# Mutating a nanobody against a Lactobacillales GNAT family acetyltransferase

Target, a GNAT family acetyltransferase from Lactobacillales: MEIMNLAVAKKFRGQKLAQKMIAEALNWSKQVGFRRVEIGTGSTGVAQLYLYQKCGFRMTHIEQDFFVRHYEEAIIENGLVLKDMVRLAQDLV

Starting nanobody binder, numbered sequentially like the target: EVQLQASGGGLVQAGGSLRLSCAASRSISSFNYAGWYRQAPGKQRELVASITKYGIALYPDSVKGRFAISRDNAENTVYLQMNSLKPEDTAVYYCNTGRGRDHQFWGQGTQVTVSS

All structures and binding effects here were computed rather than measured, and may be mistaken.

## Round 1: Ser50→Thr and Tyr54→Asn

In the binder's CDR2, Ser50 hydrogen-bonded to target Trp28, and Tyr54 lay against target Met21. Ser50→Thr with Tyr54→Asn was predicted to be neutral, and the starting design remained the current lead. Thr50 kept the bond, while Asn54 still met Met21 and added a hydrogen bond to target Glu24. Binder Ile56 lost contact with target Val8, so gains and losses may have cancelled.

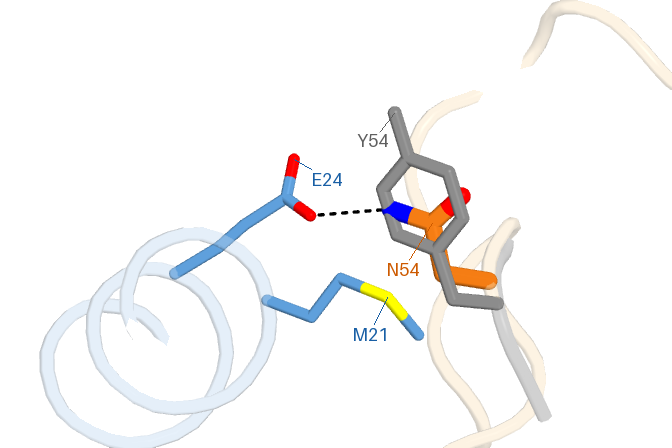
Tyr54→Asn beside target Met21 and Glu24, with the old side chain gray, the new one orange and target residues blue. In every panel, a dashed line is a polar contact in that particular model; the text counts only contacts that most of the models share.

## Round 2: Ser50→Thr, Gly55→Val and Gly100→Glu

Ser50→Thr, at the bond to target Trp28, was combined with Gly55→Val and Gly100→Glu. Gly55 in CDR2 had grazed target Ala7, and Gly100 in CDR3 had grazed target Trp28 and Gln31. The combination was predicted to be deleterious. Thr50 again kept its bond, Val55 only brushed target Ala7 and Ala9, and Glu100 found no lasting partner. Since Thr50 had been tolerated before, suspicion fell on the glycine replacements.

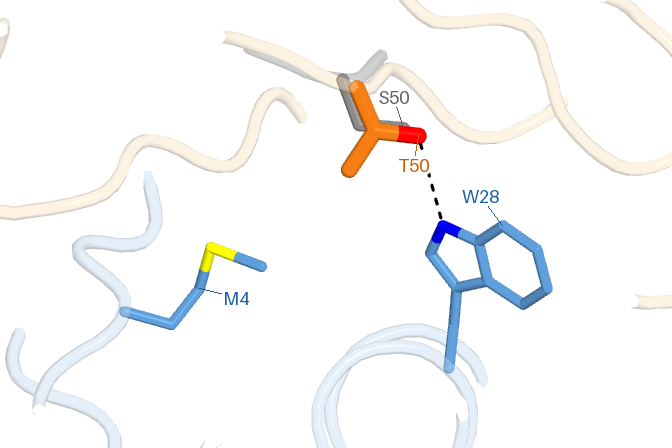
Ser50→Thr with target Met4 and Trp28.

## Round 3: Gly98→Ala

Gly98, in the binder's CDR3, had no stable contact with the target. Gly98→Ala was predicted to be beneficial and gave a new lead. Ala98 packed against target Trp28, and binder Tyr33 now also reached target Glu24. The added methyl group probably covered more of the tryptophan's nonpolar ring.

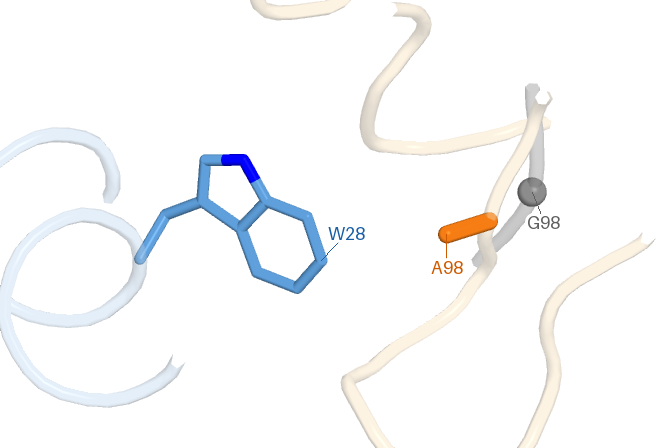
Gly98→Ala beside target Trp28.

## Round 4: Thr52→Arg, Gly55→Asp and Leu58→Val

Thr52→Arg, Gly55→Asp and Leu58→Val all lay in CDR2. Thr52 had rested on target Ala25, Gly55 had skimmed target Ala7, and Leu58 had packed against target Met4 and Leu6. Together they were predicted to be severely damaging, and no reliable complex emerged. A long, charged arginine might have crowded Ala25, or valine might have been too short for the hydrophobic patch.

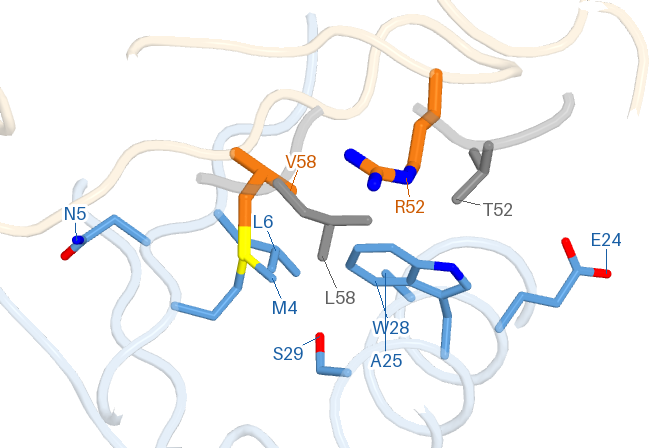
Leu58→Val and Thr52→Arg among target Met4, Asn5, Leu6, Glu24, Ala25, Trp28 and Ser29.

## Round 5: Ala34→Thr

Ala34→Thr altered a CDR1 residue with no persistent target contact. It was predicted to be tolerated, leaving the current lead in place. Thr34 also stayed clear of the target, which probably explained the lack of effect.

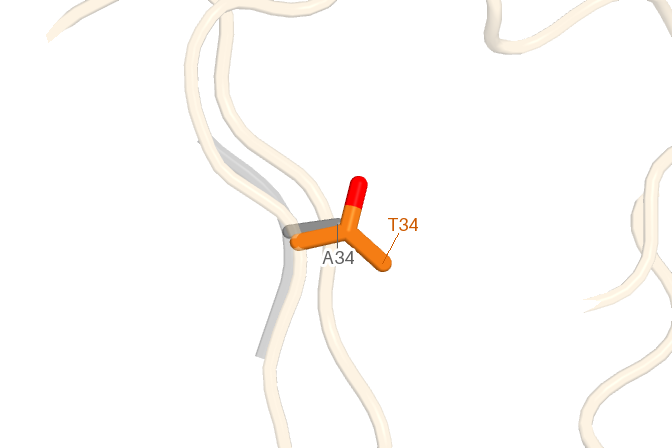
Ala34→Thr, with no target residue near enough to draw.

## Round 6: Tyr33→Asp and Leu58→Ala

Tyr33 in CDR1 lay against target Glu24 and Trp28, and Leu58 covered target Met4 and Leu6. The prediction for Tyr33→Asp with Leu58→Ala was strongly deleterious. The binder could no longer be placed with confidence. Aspartate could have been repelled by Glu24, and alanine would have removed much of the leucine's hydrophobic surface; either could account for the result.

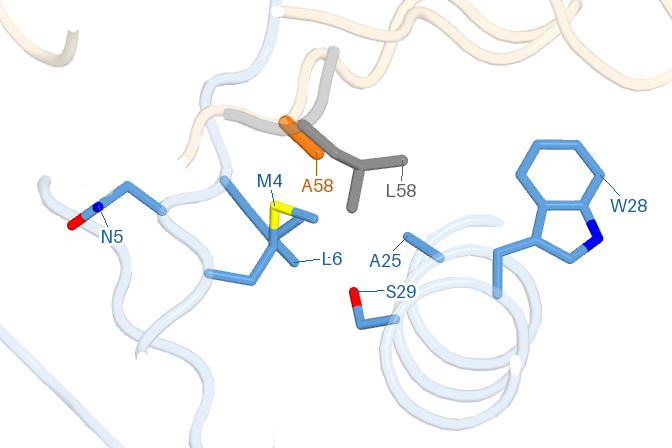
Leu58→Ala near target Met4, Asn5, Leu6, Ala25, Trp28 and Ser29.

## Round 7: Gly55→Asp, Ala57→Leu and Arg101→Ile

In CDR2, Gly55 lightly touched target Ala7, and Ala57 shared a backbone hydrogen bond with it. Arg101 in CDR3 packed against target Gln31 and bonded to it through a backbone group. Gly55→Asp, Ala57→Leu and Arg101→Ile were predicted to be advantageous, and all joined Ala98 in the current lead.

Asp55 formed a backbone hydrogen bond with target Ala9. Leu57 kept the bond to Ala7 and packed against both alanines, while Ile101 traded its hydrogen bond for packing on target Trp28 alongside Gln31. Longer backbone pairing and more nonpolar contact were plausible causes, though no single mutation could be credited. Asp55 now seemed an unlikely sole culprit in round 4.

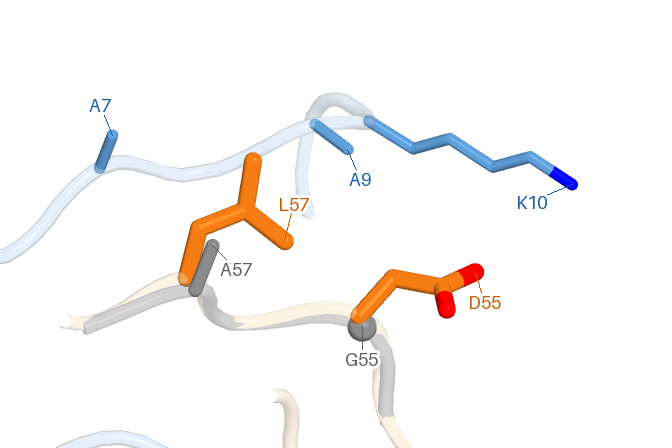
Ala57→Leu and Gly55→Asp beside target Ala7, Ala9 and Lys10.

## Round 8: Tyr33→His

Tyr33→His changed the binder ring lying on target Glu24 and Trp28. The predicted effect was neutral, and the mutation was not kept. His33 hydrogen-bonded to Glu24 and still packed on Trp28, but binder Ala98 lost touch with that tryptophan, perhaps offsetting the new bond.

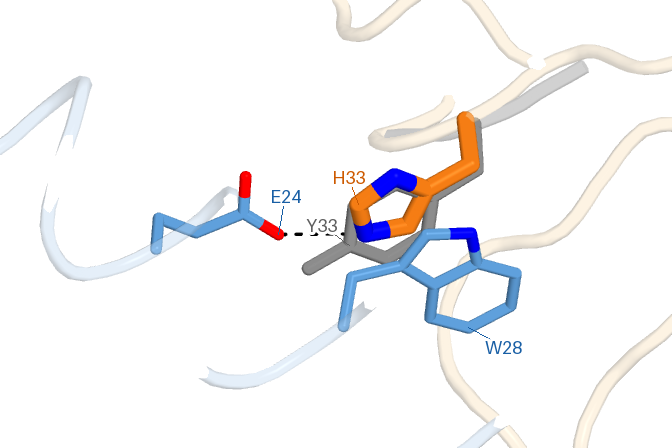
Tyr33→His with target Glu24 and Trp28.

## Round 9: Ile56→Pro

Ile56, in the binder's CDR2, nestled among target Leu6, Phe12, Met21, Ile22 and Ala25. Ile56→Pro was predicted to be highly damaging. The binder adopted a different pose, in which Pro56 had no steady partner. Proline probably could not fill this hydrophobic pocket, and its ring may have distorted the backbone beside the target's strand.

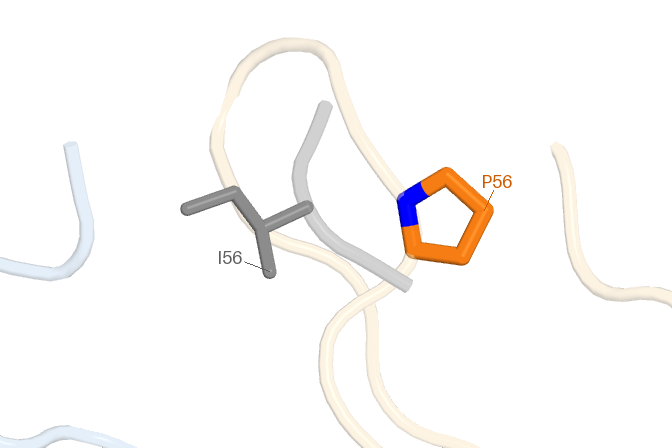
Ile56→Pro, with the old binder laid onto the new pose and no target residue near enough to draw.

## Round 10: Tyr33→Phe, Ser50→Trp and Leu57→Trp

Binder Tyr33 touched target Glu24 and Trp28, Ser50 bonded to Trp28, and Leu57 bonded to target Ala7 while packing on it and target Ala9. Tyr33→Phe, Ser50→Trp and Leu57→Trp were predicted to be severely deleterious.

Phe33 kept only Trp28, and Trp57 only Ala7. Trp50 gave up its hydrogen bond and packed against target Met4, Trp28 and Val32. Binder Asp61 lost its backbone bond to target Ile3, and binder Ala98 left Trp28. The bulky rings may have wedged the surfaces apart.

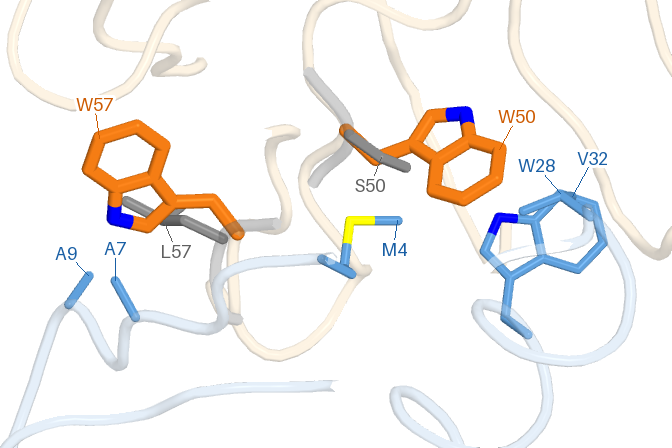
Leu57→Trp and Ser50→Trp with target Met4, Ala7, Ala9, Trp28 and Val32.

## Round 11: Tyr54→Arg

Tyr54→Arg replaced the CDR2 ring resting on target Met21. This mutation was predicted to be damaging. Arg54 still touched Met21 but formed no salt bridge with nearby target Glu24, and binder Ile56 lost contact with target Ile22. Looser pocket packing, with no charge pairing in return, was a possible cause.

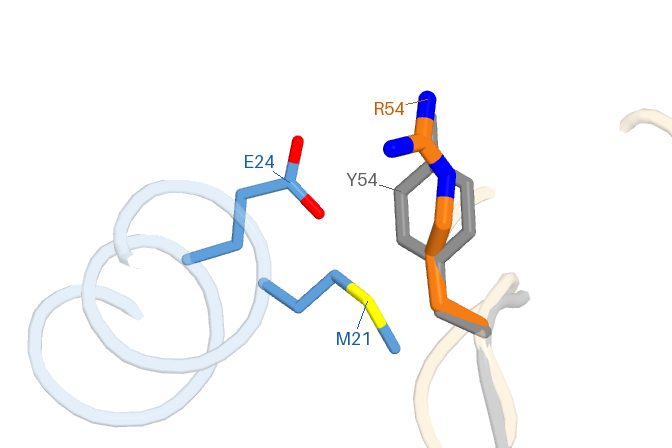
Tyr54→Arg near target Met21 and Glu24.

## Round 12: Tyr59→Gly

Tyr59 in CDR2 hydrogen-bonded to target Asn5 through its backbone. Tyr59→Gly was predicted to be strongly deleterious, yielding no dependable binding pose. Glycine retains the groups needed for such bonds, but its flexibility may have kept the strand from holding them in position.

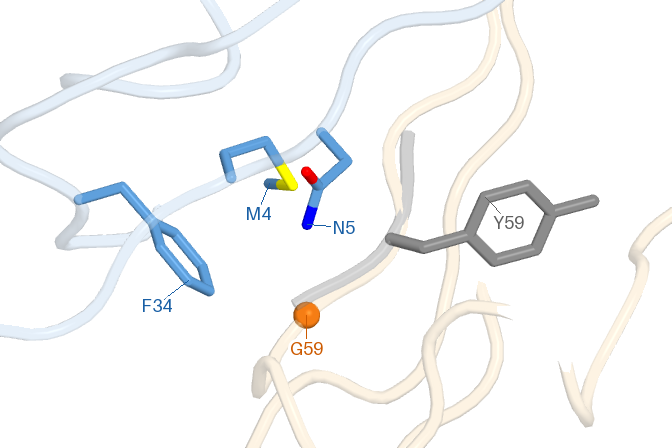
Tyr59→Gly, laid onto the earlier design's pose, with target Met4, Asn5 and Phe34.

## Round 13: Tyr33→Ala

Tyr33→Ala removed the binder ring that met target Glu24 and Trp28. The loss was predicted to be tolerated, and the current lead was unchanged. Ala33 still touched Trp28, suggesting that neither the ring nor the Glu24 contact was essential. Round 6 therefore probably reflected aspartate's charge or the loss of binder Leu58.

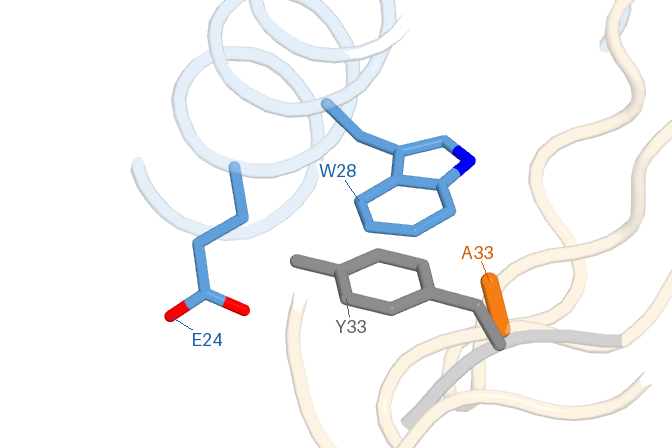
Tyr33→Ala with target Glu24 and Trp28.

## Round 14: Tyr59→Thr and Gly100→Ser

Binder Tyr59 held target Asn5 by backbone hydrogen bonds, while Gly100 only skimmed target Trp28. Tyr59→Thr with Gly100→Ser was predicted to be beneficial, and both entered the current lead.

The new residues kept the old contacts. In the binder's framework, Pro60 gained packing on target Met4, and Ser62 a hydrogen bond to target Glu2. Threonine, unlike glycine, favors an extended backbone and may have settled this strand, although Ser100's share could not be separated.

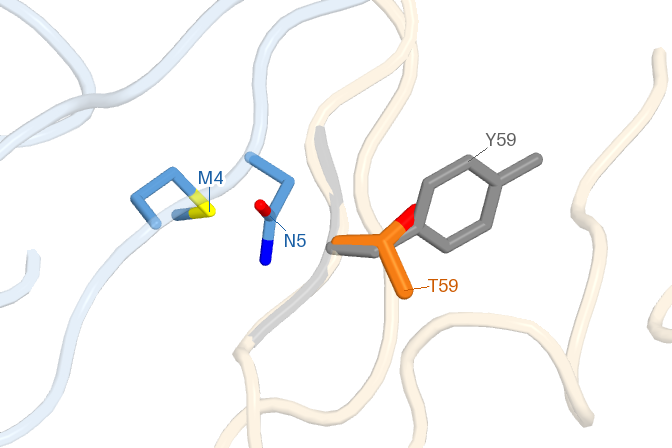
Tyr59→Thr beside target Met4 and Asn5.

## Round 15: Tyr33→Ile, Ile56→Ala and Thr59→Ser

Binder Tyr33 met target Glu24 and Trp28, Ile56 filled the hydrophobic pocket, and Thr59 paired with target Asn5. Tyr33→Ile, Ile56→Ala and Thr59→Ser proved deleterious in the prediction.

Ile33 kept Trp28 and Ser59 kept its bonds, but Ala56 reached only target Met21. Binder Ser50, Thr52 and Asp55 lost their contacts with target Trp28, Ala25 and Ala9, respectively. The underfilled pocket was the likeliest cause, though it was not tested alone.

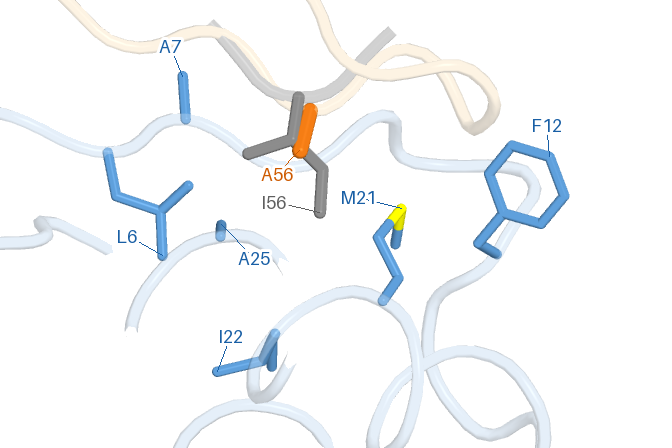
Ile56→Ala among target Leu6, Ala7, Phe12, Met21, Ile22 and Ala25.

## Round 16: Tyr54→Gly, Ile56→Lys and Leu58→Pro

Along CDR2, Tyr54 touched target Met21, Ile56 occupied the pocket, and Leu58 covered target Met4, Leu6 and Ala25. Tyr54→Gly, Ile56→Lys and Leu58→Pro were predicted to be severely damaging. No credible complex remained. Lysine would have brought charge into a nonpolar site, proline could have disrupted the strand, and glycine would have removed side-chain packing on Met21.

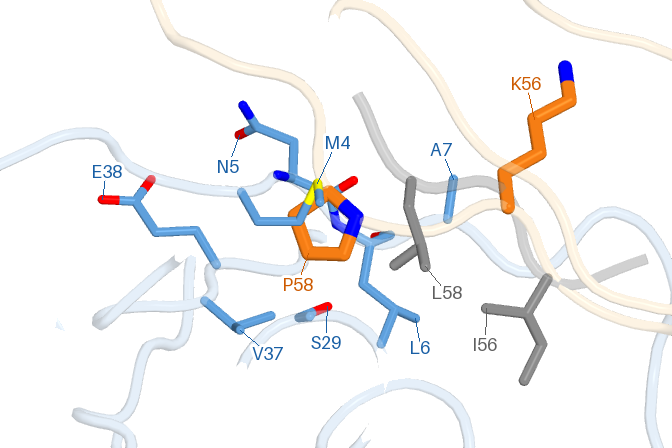
Ile56→Lys and Leu58→Pro, laid onto the earlier design's pose, with target Met4, Asn5, Leu6, Ala7, Ser29, Val37 and Glu38.

## Round 17: Tyr33→Val, Arg99→Leu and Ile101→Pro

Binder Tyr33 lay on target Glu24 and Trp28, Arg99 had no regular partner, and Ile101 packed on target Trp28 and Gln31. Tyr33→Val, Arg99→Leu and Ile101→Pro were predicted to be damaging.

Val33 kept Trp28, Leu99 made no steady contact, and Pro101 retained both partners. However, binder Ser50 lost its bond to Trp28, and binder Thr52 left target Ala25. Proline may have reshaped CDR3 and shifted the binder, but the contacts did not single out a cause.

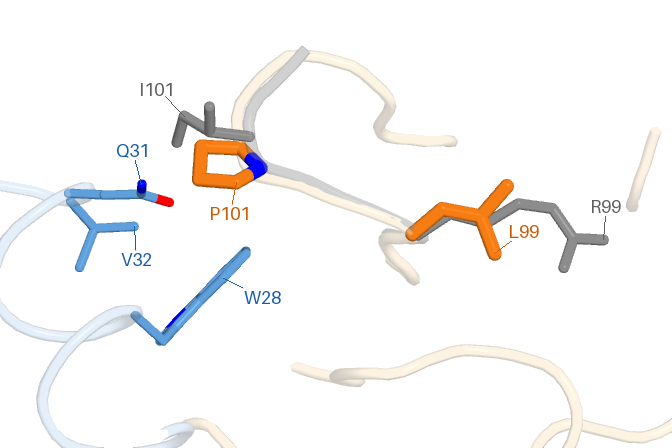
Ile101→Pro and Arg99→Leu with target Trp28, Gln31 and Val32.

## Round 18: Tyr54→Leu, Leu57→Ile and Thr59→Val

Binder Tyr54 rested on target Met21, while Leu57 and Thr59 made backbone bonds to target Ala7 and Asn5, respectively. Tyr54→Leu, Leu57→Ile and Thr59→Val were predicted to be highly deleterious, and no trustworthy pose was found. The earlier contacts did not explain this, since all the replacements were nonpolar and could in principle have preserved the packing and backbone bonds.

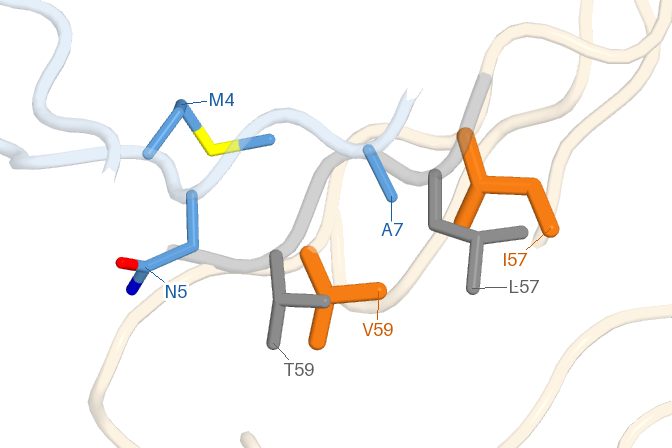
Leu57→Ile and Thr59→Val with target Met4, Asn5 and Ala7.

## The final design

The best design was the lead from round 14, carrying Gly55→Asp, Ala57→Leu, Tyr59→Thr, Gly98→Ala, Gly100→Ser and Arg101→Ile. It was predicted to bind far better than the starting nanobody, with a confidently modelled interface.

Final sequence: EVQLQASGGGLVQAGGSLRLSCAASRSISSFNYAGWYRQAPGKQRELVASITKYDILLTPDSVKGRFAISRDNAENTVYLQMNSLKPEDTAVYYCNTARSIDHQFWGQGTQVTVSS

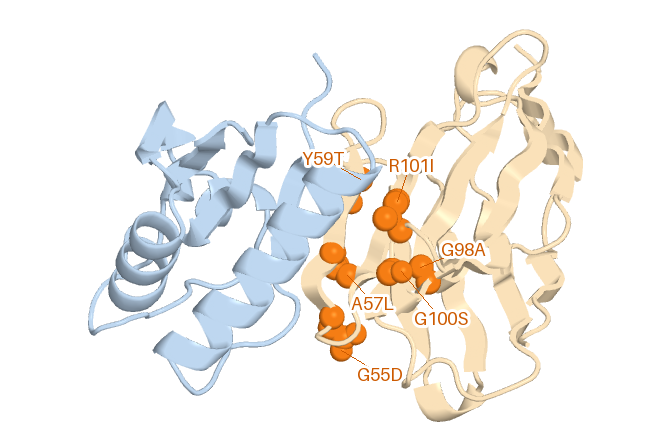
The final complex, with the target pale blue, the binder pale orange and the side chains that differ from the start as orange spheres.

## What the target wants from a binder

The predictions favored a binder running along the target's N-terminal strand, with binder Asp55, Leu57, Thr59 and Asp61 pairing backbone to backbone with target Ala9, Ala7, Asn5 and Ile3. Threonine suited binder position 59, whereas glycine did not. Between these bonds, the models favored sizeable aliphatic side chains: binder Ile56 in the pocket of target Leu6, Phe12, Met21, Ile22 and Ala25, and binder Leu58 over target Met4 and Leu6. Every variant that shortened either residue or substituted proline or lysine fared worse, although only Ile56→Pro was tested alone.

Around target Trp28, the predictions favored a small hydrogen-bonding residue at binder position 50 and nonpolar contact from binder Ala98 and Ile101. Binder position 33 accepted tyrosine, histidine or alanine, and position 54 tolerated asparagine in place of tyrosine. The predictions argued against arginine at 54 and, less certainly because they came in combinations, against tryptophan at 50 or 57, arginine at 52 and aspartate at 33.